# Mutations in a nanobody designed against acylphosphatase

The target is an acylphosphatase from Pseudomonadota, a small enzyme that hydrolyses acyl phosphates.

Target sequence: MSRVTLHLVIHGRVQGVFFRESMRQQAVQLNIHGWTQNRDDGTVEAVIQGSAESVSKLLEWAQHGPPLAKVTRIDQDAASGDWLTFEIRPSSA

Starting nanobody: QLQLVESGGGLVQAGGSMRLSCAASRNPRNPAYGWHRQAPGKQRELVAKIRDGEIYYADSVKGRFTISRDNTKNTVYLQMNSLKVEDTAVYYCAAEIIRESTDYWGQGTQVTVSS

This is the structural model for those sequences.
């Protein structure tokens, strides 16, 4: 029923480890919508939208990330919008 | 622009072997390469990846598949042994380059394992 939308910035060794594709797969399994992208500063940025339970599960996964990732910090804030899929975006340039 | 072209797929009997190749159009800086696969009606899944000599395999293929890279030919390989019907899928080569905006994906190559 209640829907949560969060904006994330994920720090660490998080690019070049297929973090975005791995997150997309987690999001599909959890019925989470939104997007993810690599930032020029080396971080992974995302918006994740879904049930409170699903968003919490995806955040827990993101603390570790995919194999070979080393997540050091996740900055999160409330966000808004409506998303029908979960997509990998090109970097904002 | 990086282009990835897969080859080596086809039909193989269960228990058999097959080697997939992925040719990259250039030698990018600090690449991570991966093989993913998608079976009909299923979500695409990571099979193997390689970055700076570090290698990961999905549990379903560990011990049977080997990823390798030939830097002199800009080519990534997936050696698939002891193939099972469950390995039937379209196999995609992918690359992620640190601080580049786009992941790169090949068009895919079909692998069909018959019993």
């Amino acid at each position: 029923m209640s829907r949560v939308t969060l904006h994330l910035v994920i720090h660490g060794r998080v690019q070049g480890v297929f973090f975005r594709e791995s997150m997309r797969q987690q999001a599909v399994q959890l019925n989470i919508h939104g997007w993810t992208q690599n930032r020029d500063d080396g971080t992974v940025e995302a918006v994740i939208q879904g049930s409170a339970e699903s968003v919490s599960k995806l955040l827990e996964w993101a603390q570790h990330g995919p194999p070979l990732a080393k997540v050091t910090r996740i900055d999160q804030d409330a966000a808004s919008g409506d998303w029908l899929t979960f997509e990998i975006r090109p970097s904002s340039a | 622009q990086l282009q990835l072209v897969e080859s080596g797929g086809g039909l193989v009997q269960a228990g058999g072997s097959m080697r997939l190749s992925c040719a990259a159009s250039r030698n990018p800086r600090n690449p991570a390469y991966g093989w993913h696969r998608q079976a009909p009606g299923k979500q695409r899944e990571l099979v193997a990846k390689i970055r700076d000599g570090e290698i990961y395999y999905a549990d379903s293929v560990k011990g049977r598949f080997t990823i390798s890279r030939d830097n002199t030919k800009n080519t990534v390989y997936l050696q698939m042994n002891s193939l099972k019907v469950e390995d039937t899928a379209v196999y995609y080569c992918a690359a992620e380059i640190i601080r580049e905006s786009t992941d790169y994906w090949g068009q895919g190559t079909q692998v069909t394992v018959s019993s």

The site centres on the target's Q15–F18 loop and the following helix, which carries R20, with P67 and L68 on one flank and the C-terminal segment on another. Numbering is sequential along each chain and follows no antibody scheme. All structures and binding outcomes are computed, without experimental support.

## Design 1: P31V and E96D

In the binder, P31 (CDR1) makes no steady contact, while E96 (CDR3) hydrogen-bonds to target N38 and the G16 and F18 backbone, and pairs with R20. Under these mutations, interaction is predicted to be favoured, and both are kept. D96 trades N38 for the V17 backbone, and binder I98 now meets target Q15. The shorter carboxylate may fit the loop better, although neither mutation is isolated.

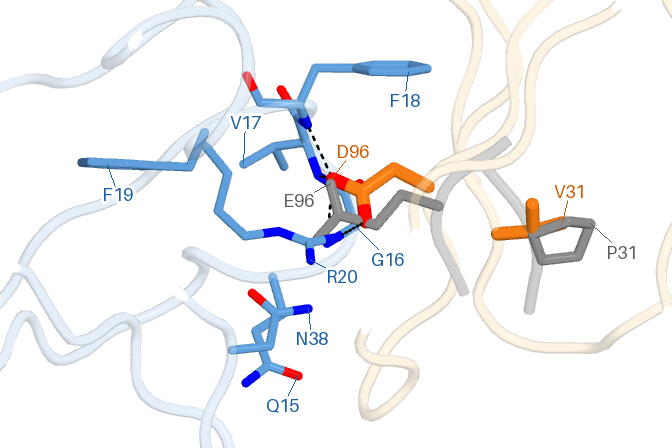
E96D and P31V by target Q15–R20 and N38, with old side chains gray, new ones orange and target residues blue. Here and below, any dashes link polar atoms that lie close in one sampled model; the text counts only contacts that most of the models share.

## Design 2: I98V

Binder I98, in CDR3, rests against target Q15. Taken alone, I98V is expected to bind more tightly than the running best, and it is kept. Valine touches the same residue, so the contacts leave the gain unexplained.

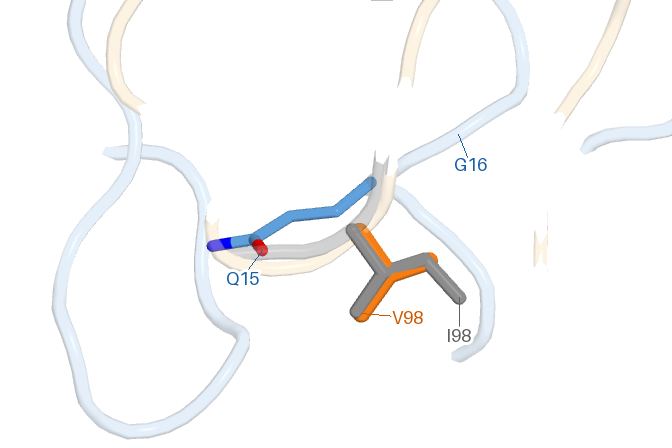
I98V beside target Q15 and G16.

## Design 3: D96E and E100I

Binder D96 grips the target loop, and the E100 backbone bonds to target N38. Bearing both substitutions, the binder is predicted to bind far less strongly, and they are dropped. I100 retains its backbone bond, while E96 exchanges V17 for N38, again suggesting that the acid's length matters, though I100 may contribute.

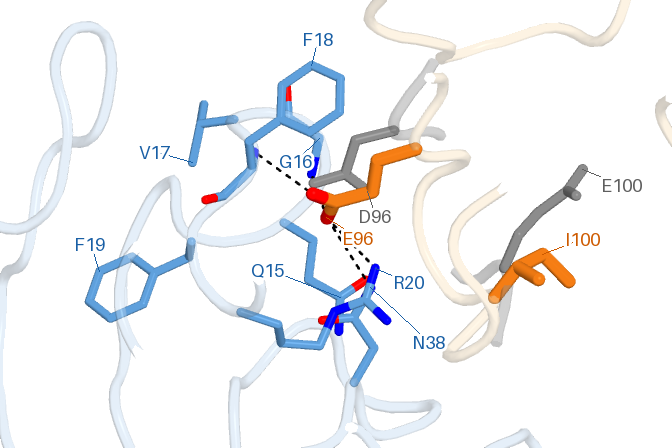
D96E and E100I with target Q15–R20 and N38.

## Design 4: G53D and T102Y

Binder G53 (CDR2) has no steady contact, and T102 (CDR3) grazes target R20. The bottom line is improved predicted binding, and both mutations carry forward. Y102 lies against target I88, R89 and P90, while D53 finds no partner. The ring probably helps by covering nonpolar surface beyond threonine's reach.

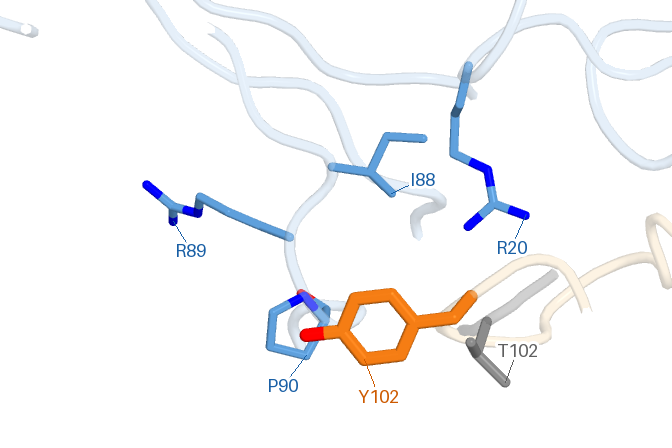
T102Y with target R20 and I88–P90.

## Design 5: A95V and Y102R

Binder A95 skims target F18, and Y102 covers I88–P90. In this model, the pair appears to leave the binder much worse at binding, and it is discarded. V95 remains peripheral, while R102 only brushes target R20. Lost aromatic packing is the likelier cause.

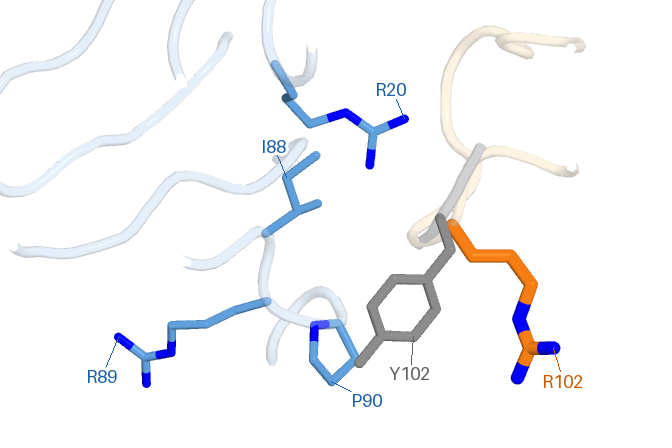
Y102R with target R20 and I88–P90.

## Design 6: V98I

Binder V98 sits against target Q15. What this reversal does to predicted binding is reduce it sharply, so valine stays. The contacts again offer no explanation, although isoleucine's extra carbon might crowd the loop.

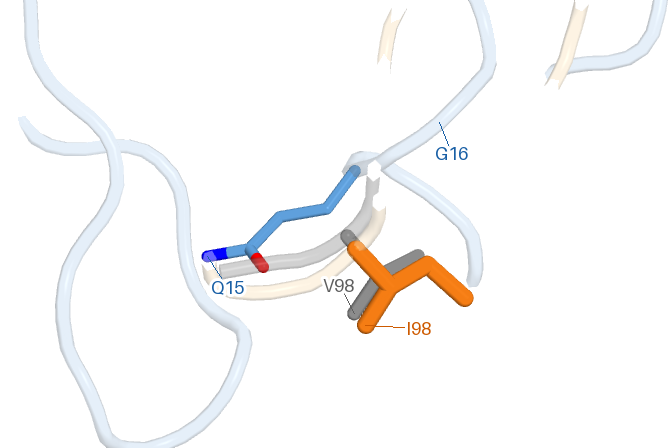
V98I beside target Q15 and G16.

## Design 7: R51S

Binder R51, in CDR2, bonds to the target's Q15 and G16 backbone and lies against R13. Under R51S, interaction is predicted to be strongly disfavoured, so arginine stays. Serine loses those bonds and scarcely reaches R13. Arginine's contacts apparently outweigh the repulsion between neighbouring positive charges.

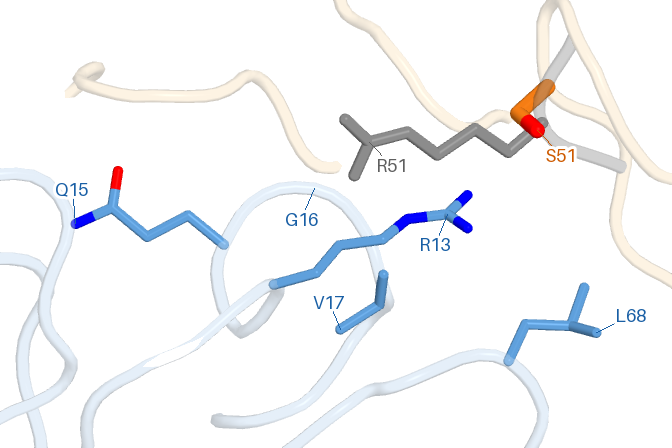
R51S with target R13, Q15–V17 and L68.

## Design 8: R99I and S101T

In CDR3, R99 bonds to target Q15 and the D40 backbone, while S101 engages R20, P90 and S91. Taken together, the mutations are expected to bind far less tightly than the running best, and neither is kept. Packing replaces the D40 bond, and the bond to the S91 side chain disappears. Either polar loss could be responsible.

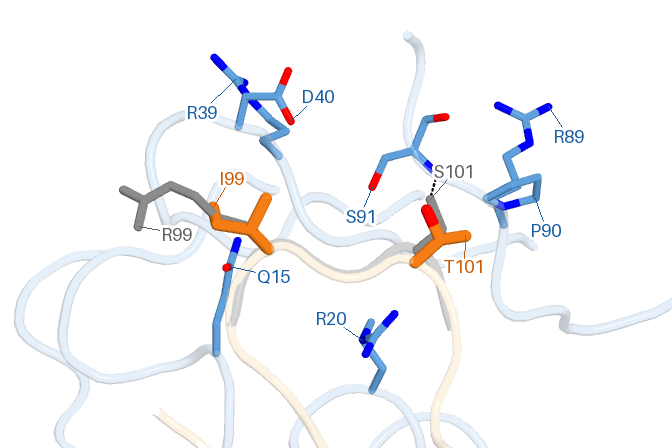
R99I and S101T with target Q15, R20, D40, P90 and S91.

## Design 9: R51W and E100Y

Binder R51 bonds to the target loop, and the E100 backbone to target R20 and N38. Bearing these substitutions, the binder is modelled as binding much less strongly, and both are dropped. Y100 preserves its bonds, whereas W51 merely contacts R13 and V17. Bulk seems a poor substitute for arginine's hydrogen bonds.

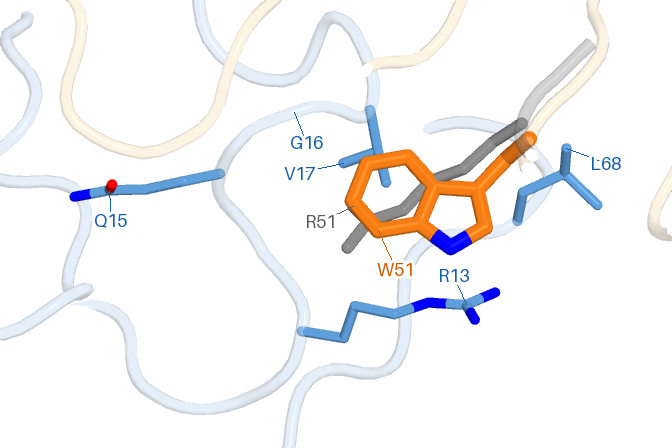
R51W with target R13, Q15–V17 and L68.

## Design 10: R99K and E100H

Binder R99 and E100 tie CDR3 to target Q15, R20, N38 and D40. The bottom line is far poorer predicted binding, and the pair is discarded. Neither new residue holds a steady contact. Because even their backbone bonds vanish, CDR3 may have shifted.

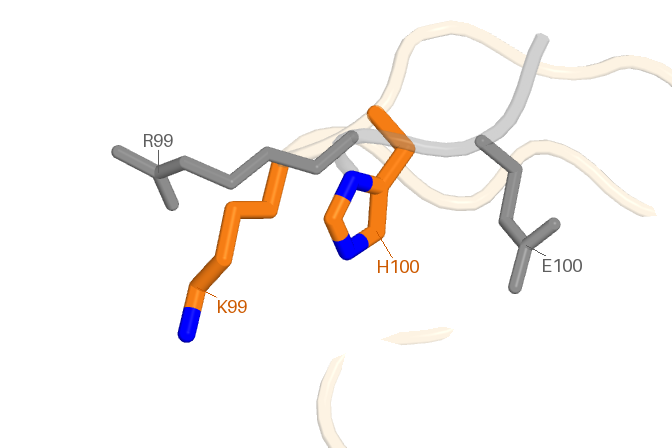
R99K and E100H, with the old binder laid onto the new pose and no target residue near enough to draw.

## Design 11: S101I and Y102V

Binder S101 bonds to target S91, and Y102 covers I88–P90. In this model, the mutations leave the binder far worse at binding, and neither is retained. I101, lacking a hydroxyl, touches S91 without bonding, and V102 reaches only P90. Both plausibly loosen the hold on the target's C-terminal segment.

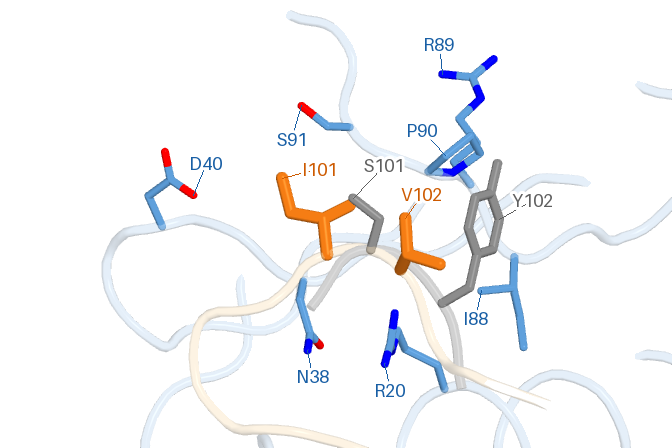
S101I and Y102V with target R20 and I88–S91.

## Design 12: E54R and A94T

Binder E54 (CDR2) forms a salt bridge with target R13, and A94 (CDR3) abuts F18. What the pair does to predicted binding is reduce it, so it is dropped. T94 still meets F18, but R54 puts a positive charge beside R13, making repulsion the likely cost.

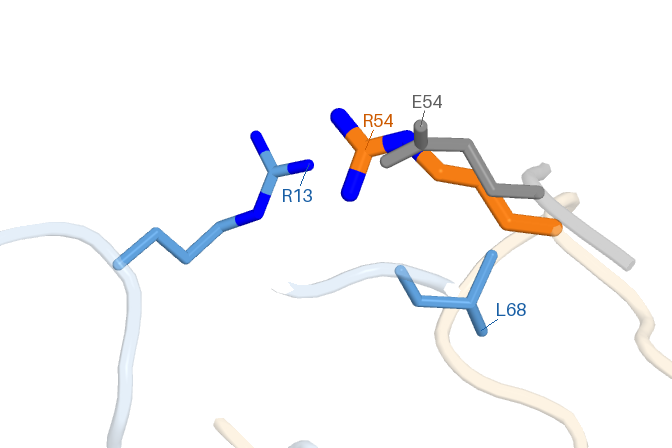
E54R with target R13 and L68.

## Design 13: I97V

Binder I97, in CDR3, only grazes target N38. Under I97V, interaction is predicted to be disfavoured, and the running best stands. Valine is equally peripheral, so direct contacts do not explain the loss.

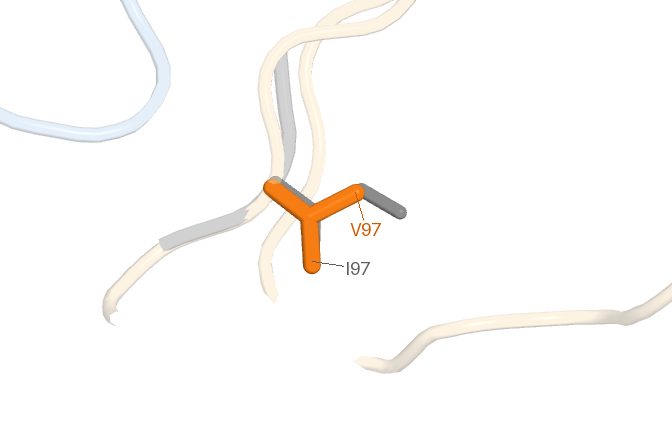
I97V, with no target residue near enough to draw.

## Design 14: K49F and D96Y

Binder K49 (CDR2) bonds to the target's V17 and P67 backbone, while D96 holds the loop and R20. Taken together, the mutations are expected to weaken binding greatly, and both are discarded. No reliable binding geometry emerges, so new contacts cannot be assigned. Replacing the small buried acid with a ring is a plausible cause.

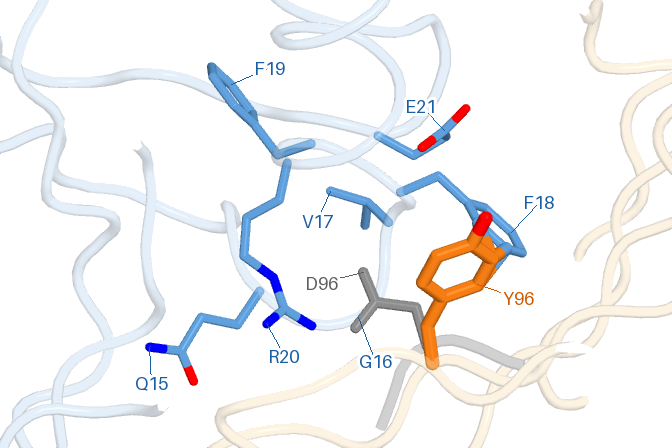
D96Y with target Q15–E21.

## Design 15: K49A and I97L

Besides bonding to the target backbone, binder K49 leans on P67 and L68; binder I97 skims target N38. Bearing both substitutions, the binder is predicted to bind more strongly, and both carry forward. Neither new residue makes much contact, but binder R51, Y56 and E100 gain contacts with target V17, L68 and S91, respectively, while some other CDR2 packing is lost. The interface may settle more favourably, through either mutation.

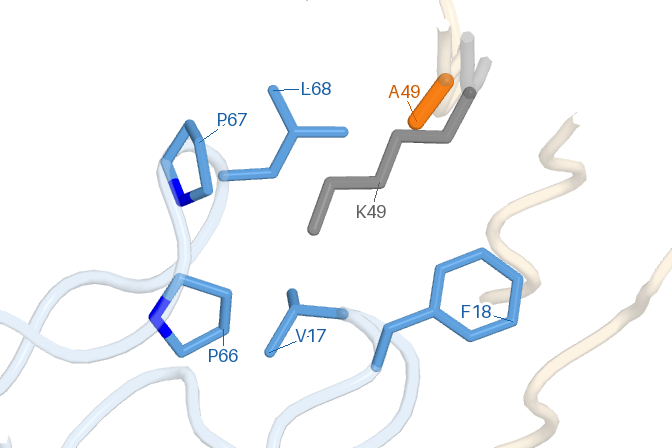
K49A with target V17, F18 and P66–L68.

## Design 16: A32Y and D96F

Binder A32 (CDR1) touches target F18, in the loop that D96 holds. The bottom line is much poorer predicted binding, and neither mutation is kept. The binder's placement becomes uncertain. Phenylalanine can form neither aspartate's hydrogen bonds nor its salt bridge, and Y32 may add crowding.

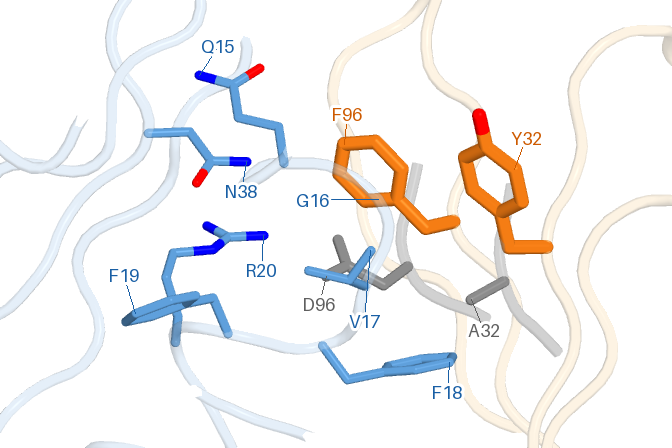
A32Y and D96F with target Q15–R20 and N38.

## Design 17: Y56Q and Y102R

Binder Y56 (CDR2) rests on target P67 and L68, and Y102 on I88–P90. In this model, the pair leaves the binder worse at binding, and it is dropped. Q56 keeps its packing and adds a bond to the L68 backbone, while R102 again abandons its patch, the probable source of the loss.

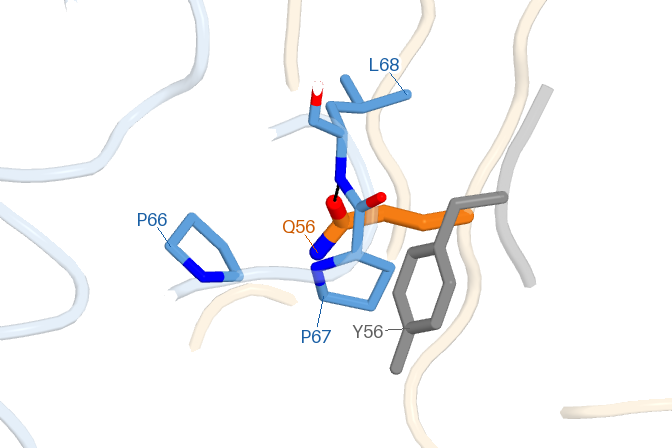
Y56Q with target P66–L68.

## Design 18: A49K and D96E

Binder A49 hardly reaches target L68, and D96 holds the loop. What these reversals do to predicted binding is reduce it greatly, so neither is kept. K49 regains its bonds and E96 matches aspartate's contacts, but binder framework residue Q43 loses target Q25. The longer side chains may displace the binder, though local contacts do not establish this.

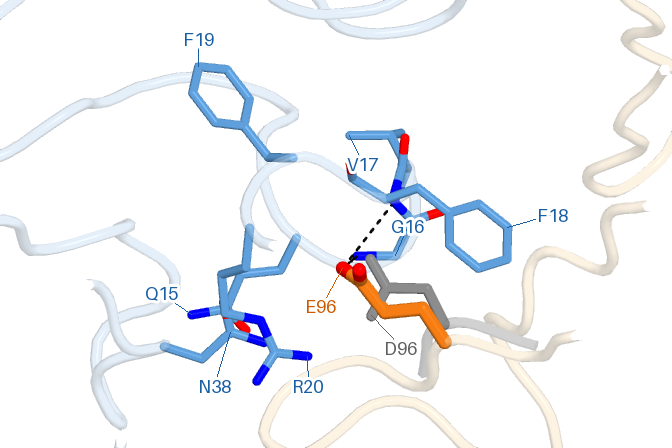
D96E with target Q15–R20 and N38.

## Design 19: A49Y

Binder A49 makes only glancing contact with target L68. Under A49Y, interaction is predicted to be disfavoured, so alanine stays. Tyrosine contacts target V17, F18, P67 and L68 and bonds to the backbone there. Accommodating the ring may cost more than these contacts return.

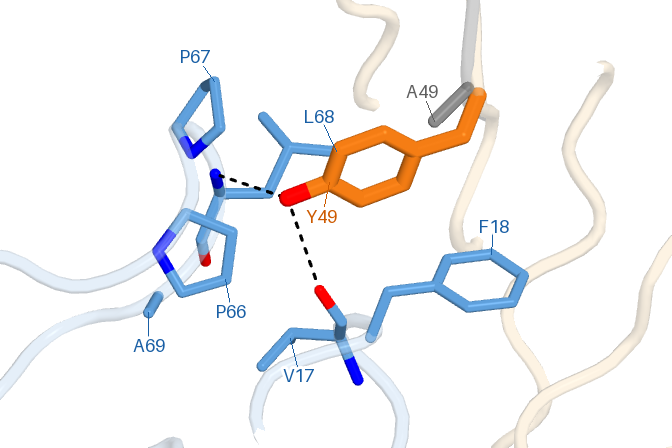
A49Y with target V17, F18 and P66–A69.

## The resulting nanobody

The overall best is design 15, carrying P31V, K49A, G53D, E96D, I97L, I98V and T102Y. Its interface is confidently modelled, and its predicted binding is far better than that of the start.

Final sequence: QLQLVESGGGLVQAGGSMRLSCAASRNPRNVAYGWHRQAPGKQRELVAAIRDDEIYYADSVKGRFTISRDNTKNTVYLQMNSLKVEDTAVYYCAADLVRESYDYWGQGTQVTVSS

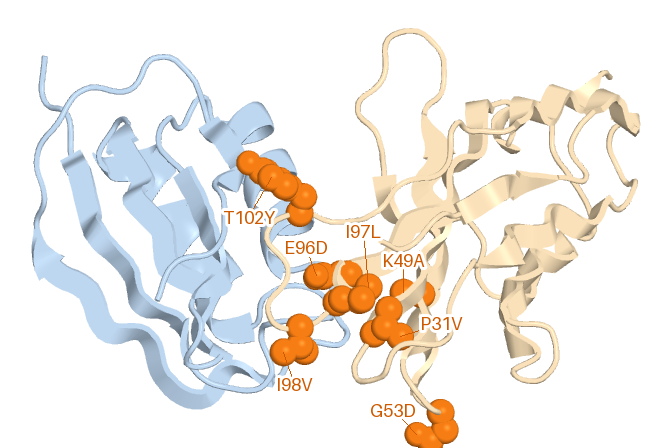
The final complex, with the target pale blue, the binder pale orange and mutated side chains as orange spheres.

## What this target wants

The predictions favour polar groups that engage the backbone of the target's Q15–F18 loop: aspartate at binder position 96, which also pairs with target R20, and arginine at 51. Binder A32, H36 and A94 surround target F18, and valine suits position 98, against target Q15. On the flanks, they favour an acid at binder position 54 facing target R13, tyrosine at 102 over target I88–P90, and the hydrogen-bonding binder stretch R99–S101. Alanine at 49 with leucine at 97 is the preferred combination tried.

The predictions argue against longer or aromatic residues at binder positions 49 and 96, a positive charge at 54, valine at 97, and loss of R51 or Y102, although several of these preferences rest on paired mutations. Added contacts alone do not ensure better predicted binding.